Biochemist: A glycine sits in a loop at this site, with no side chain to shield its backbone. The target is a MarR-family transcriptional regulator from Betaproteobacteria: MSLFPPPEAAAIATGSGERFIDGYLAYLLAQASSRISHEFHREVNEAGLSVTEWRVLASLSGSAGESIGSLSQLALTKQPTLSKVVQRMEQEGLVSRTRVKADRRQTVVVLTPKGLRLTEGLRERALQHQAAVLQPFGADNARMLLGMLRELLTLHPPDLSADPGEEN

The starting design is a 73-residue minibinder: PEPPLDKRAAVRLAYRYGIESPPGTSPEARAAGEELYRALNGENEEDADLSDEEFERKARRLLERLEEALRRQ

Structural biologist: All structures and binding effects here are computed rather than measured. Each trial mutates the best binder so far, the reference.

Biochemist: What does V11->N + E45->H do?

Structural biologist: Binder V11 rests against target N45 and that glycine, G48, while E45 forms a salt bridge with target K78. Predicted affinity decreases. No reliable pose emerges, so losing the nonpolar contact or the charge pair is only a possible cause.

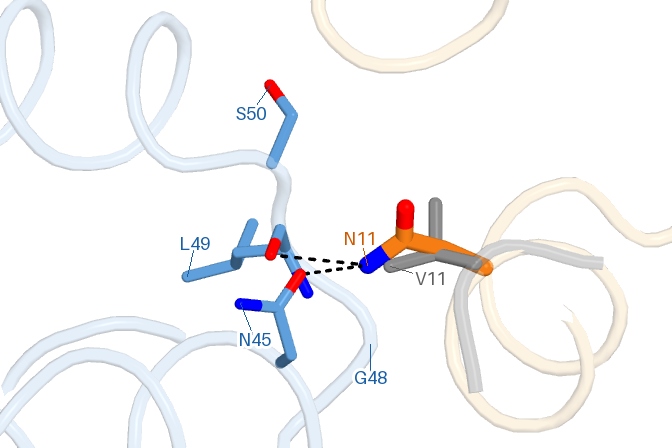
V11->N, with the old side chain gray, the new one orange, and target N45, G48, L49 and S50 blue. Dashes in these pictures mark polar contacts in a single prediction; the text follows the consensus of the predictions, so the two can differ.

Biochemist: And Y15->E + L50->F?

Structural biologist: Binder Y15 lies against target R42 and N45, and loop residue L50 grazes target K84. This is a much poorer predicted binder, with no dependable placement. Removing the tyrosine's broad ring may contribute.

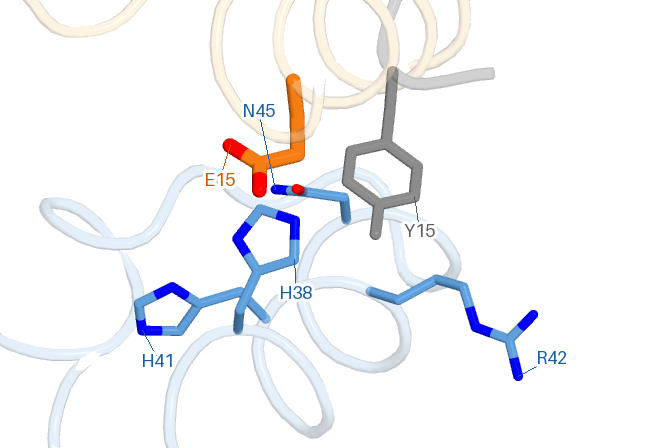
Y15->E beside target H38, H41, R42 and N45.

Biochemist: How about E45->Q + L50->Y?

Structural biologist: These replace the binder's partners for target K78 and K84. The variant underperforms in silico. Its geometry is uncertain, though neutral glutamine cannot preserve a salt bridge.

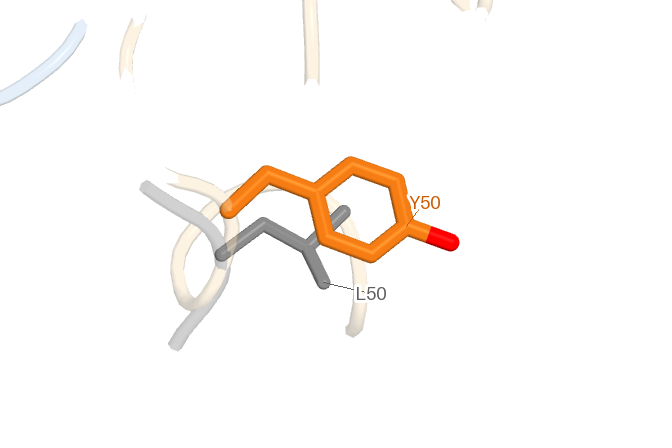
L50->Y, with no target residue near enough to draw.

Biochemist: What comes of R8->M + F55->R?

Structural biologist: Binder R8, in helix 1, hydrogen-bonds to the target's G48 backbone and pairs with its E53 and E92. F55, in helix 4, leans on target R88. Predicted affinity decreases sharply, and the pose is unresolved. Plausibly, methionine forfeits the charge pairs while the new arginine repels R88.

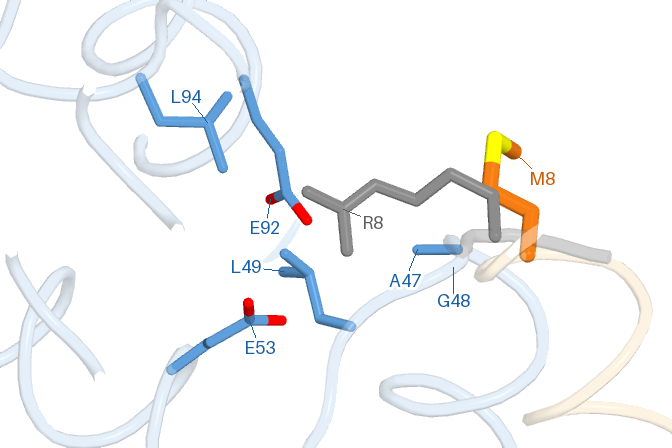
R8->M near target G48, E53 and E92.

Biochemist: And K7->R + S21->G?

Structural biologist: Binder K7 pairs with target E53, close to the target's positive R88; loop residue S21 has no lasting contact. This is a better predicted binder and becomes the reference. R7 gives up the salt bridge but lies against R88, and binder R12 gains contact with target G48. Arginines can stack despite their like charges, which may help, although the glycine's share is unknown.

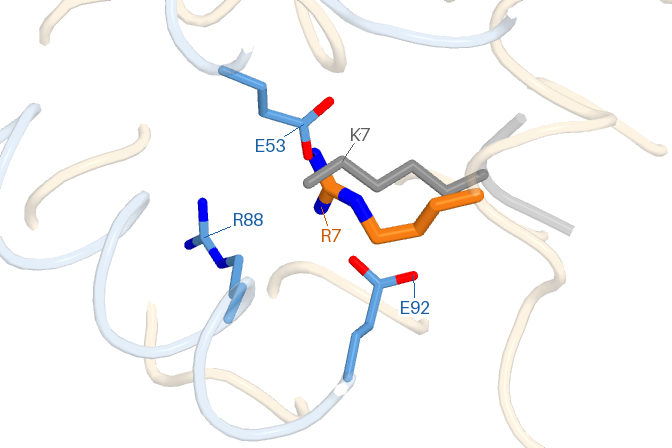
K7->R among target E53, R88 and E92.

Biochemist: What about R7->K + L50->W?

Structural biologist: Binder R7 has that R88 contact, and L50's backbone now hydrogen-bonds to target K84. The pair is expected to reduce affinity greatly, and gives no trustworthy pose. Each aromatic at position 50 accompanies a loss, but always alongside another mutation.

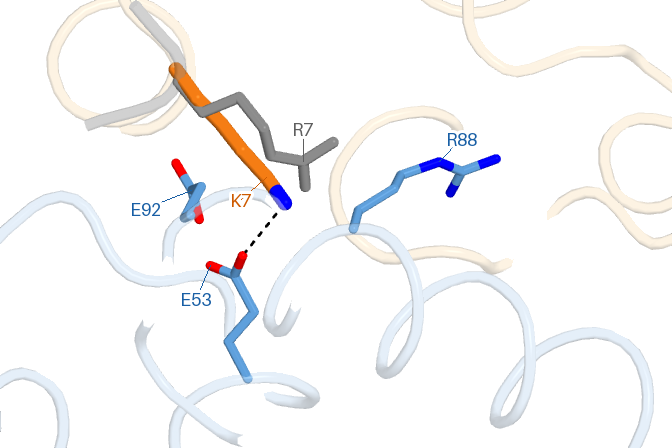
R7->K among target E53, R88 and E92.

Biochemist: And V11->N + E20->K?

Structural biologist: Binder V11 touches target N45, G48 and L49, while E20 sits near the target's negative E46. Predicted affinity decreases steeply. Yet N11 hydrogen-bonds to the L49 backbone, and K20 pairs with E46. Burying a polar amide may cost more than it returns, consistent with both N11 trials.

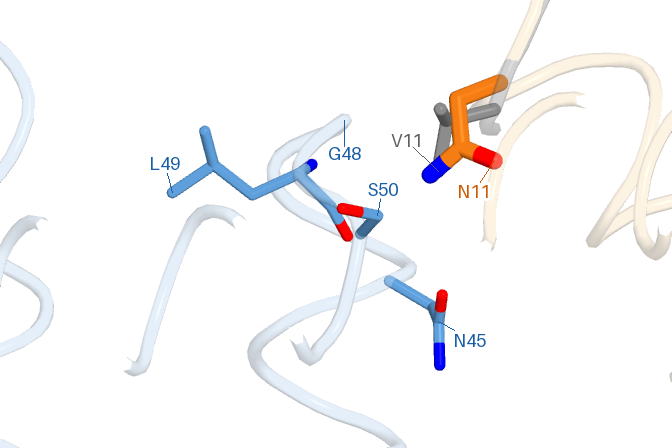
V11->N beside target N45, G48, L49 and S50.

Biochemist: How does L40->V + L50->E fare?

Structural biologist: Binder L40 brushes target S50, and L50 has its backbone bond to target K84. The variant underperforms badly in silico. Both contacts persist, and binder N41 gains a bond to target N45, but N41's backbone bond to target T52 disappears. So do the salt bridge to target K78 and binder A48's contact with target P80, suggesting an indirect shift in fit.

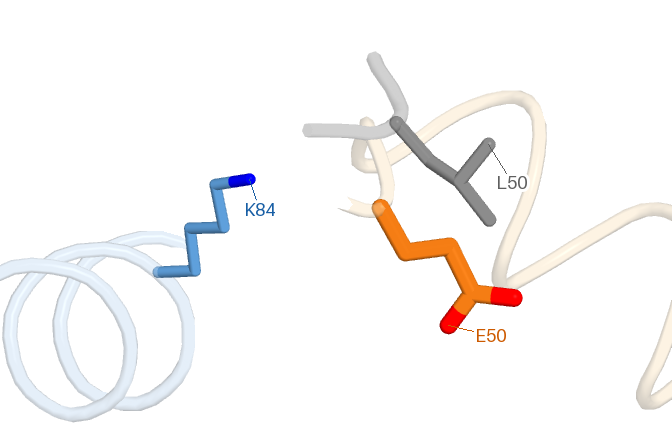
L50->E beside target K84.

Biochemist: What about E35->A + N41->D?

Structural biologist: Both lie in binder helix 2. E35 has no persistent partner; N41 touches target S50 and hydrogen-bonds with target V51 and T52. The pair is expected to enhance affinity greatly and joins the reference. D41 keeps those contacts and adds hydrogen bonds to S50 and T52, while binder Y37 gains S50 and the V51 backbone. A carboxylate probably suits this spot, where a target helix begins and offers backbone NH groups beside two hydroxyls.

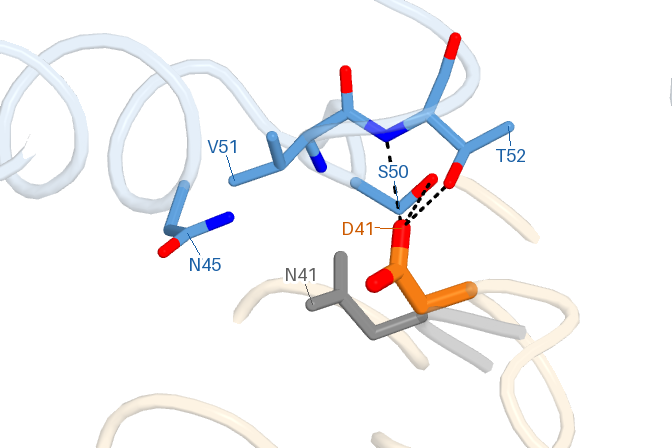
N41->D with target N45, S50, V51 and T52.

Biochemist: And R7->K + D41->N?

Structural biologist: Binder R7 meets target R88, and D41 holds that network. The result is a far poorer predicted binder. K7 only skims the target, and the added contacts of positions 41 and 37 vanish. A35 is still present, which points toward aspartate as the source of the earlier gain, though the simultaneous lysine prevents certainty.

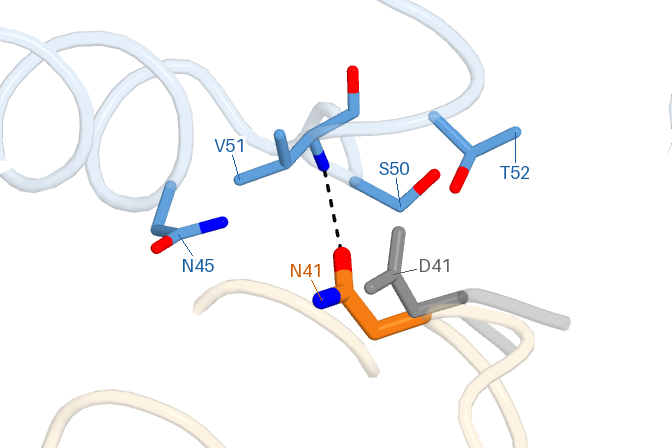
D41->N with target N45, S50, V51 and T52.

Biochemist: What does F55->L + K58->R do?

Structural biologist: Binder F55 contacts target R88, whereas K58 has no regular partner. Predicted affinity decreases markedly. Neither replacement engages the target steadily, and binder Y37 and D41 lose contacts around target S50. The ring may brace the wider interface.

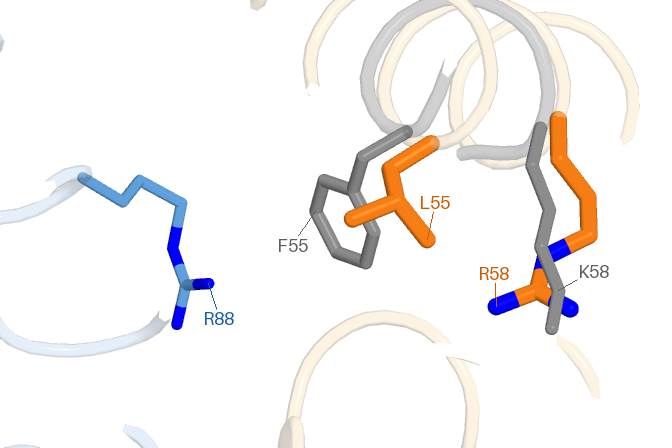
F55->L + K58->R with target R88.

Biochemist: How about Y15->N + E45->Q?

Structural biologist: Binder Y15 covers target R42 and N45, and E45 pairs with target K78. This strongly underperforms in silico. N15 reaches only N45, and Q45 bonds to target T81 instead. A new salt bridge from binder R7 to target E92 apparently cannot offset the missing ring and acid.

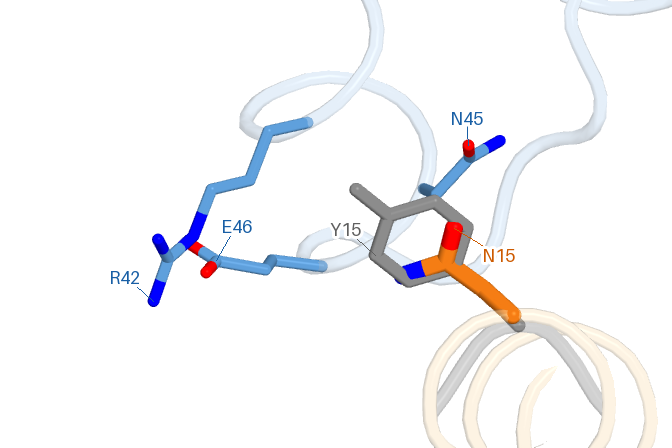
Y15->N near target R42, N45 and E46.

Biochemist: And R7->E + R12->G?

Structural biologist: Binder R7 adjoins target R88; R12 bonds to the target's E46 and A47 backbones and touches its G48. This is a poorer predicted binder. E7 pairs with R88 but approaches the acidic target E53 and E92, and G12 hardly reaches the target. Repulsion and lost bonds may outweigh fresh contacts elsewhere with target S50, T81 and R88.

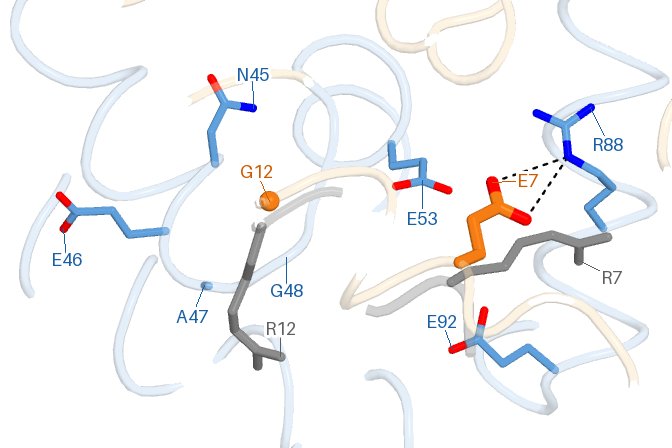
R7->E + R12->G with target E46, A47, G48, E53, R88 and E92.

Biochemist: What happens with R12->V + Y37->E?

Structural biologist: Binder R12 makes those backbone bonds, and Y37 engages target N45, S50 and V51. Predicted affinity decreases greatly, leaving no credible pose. Both replacements may be too short to preserve the contacts.

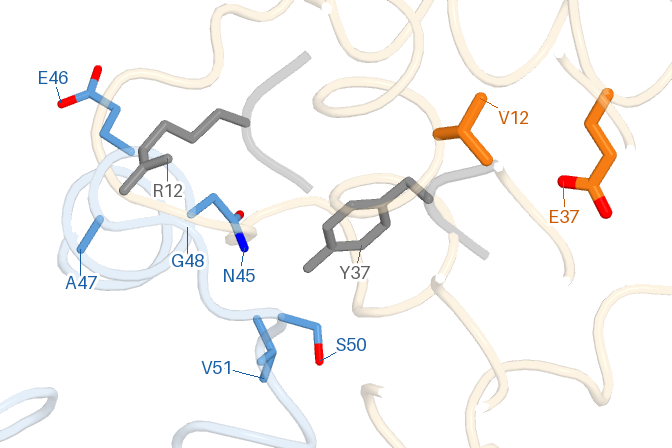
R12->V + Y37->E, overlaid on the earlier design's pose, near target N45, E46, A47, S50 and V51.

Biochemist: And E20->Q + A48->I?

Structural biologist: Binder E20 pairs with target R42 near target E46, and A48, in helix 3, touches target P80. Predicted affinity is essentially unchanged, so the reference stays. Q20 hydrogen-bonds to E46 and I48 still meets P80. Binder Y15 gains contact with E46, while E45 no longer nestles against target K78. These exchanges may cancel.

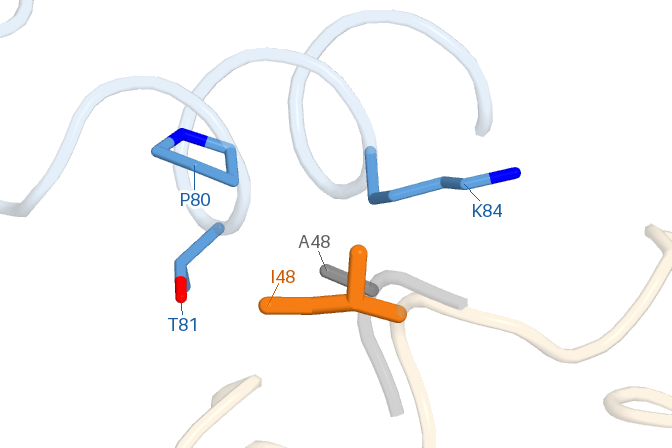
A48->I beside target P80, T81 and K84.

Biochemist: What about R8->L + D41->M?

Structural biologist: Binder R8 engages target G48, E53 and E92, and D41 grips target S50 through T52. The pair is expected to reduce affinity severely. The placement is unreliable, but neither nonpolar side chain could supply those hydrogen bonds, a likely cause.

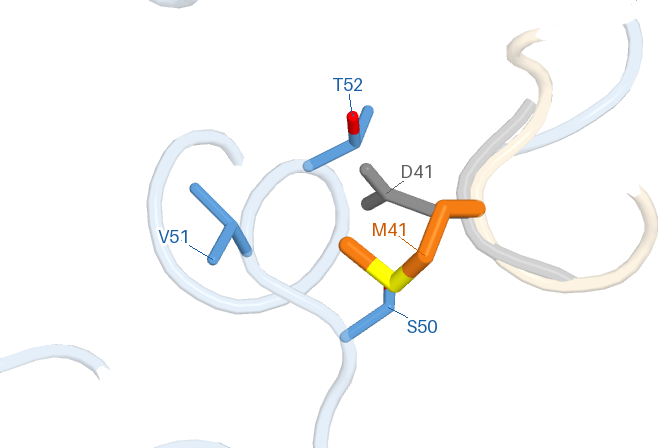
D41->M, overlaid on the earlier design's pose, beside target S50, V51 and T52.

Biochemist: Which design comes out best?

Structural biologist: The one carrying K7->R + S21->G + E35->A + N41->D, a far better predicted binder than the start, with a confidently modelled interface: PEPPLDRRAAVRLAYRYGIEGPPGTSPEARAAGEALYRALDGENEEDADLSDEEFERKARRLLERLEEALRRQ

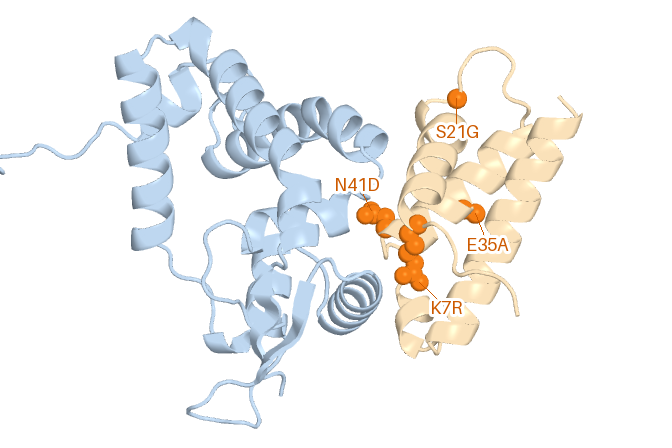
The final complex, with the target pale blue, the binder pale orange and side chains differing from the start as orange spheres.

Biochemist: What does this target want from a binder?

Structural biologist: The mutations come in pairs, so individual roles are inferred. The predictions favor aspartate at binder position 41, facing target S50 through T52, with Y37 alongside. In helix 1, they favor arginines at 8 and 12 for the target's backbone around G48, with R8 also meeting its acids, a small nonpolar residue at 11 and an aromatic at 15. Binder R7 and F55 suit target R88, and an acid at 45 suits target K78. Binder positions 20 and 48 tolerate glutamine and isoleucine together.

The predictions argue against shrinking the contacting rings, removing those arginines, neutralizing binder D41 or E45, putting asparagine at 11, or replacing L50 with an aromatic or an acid.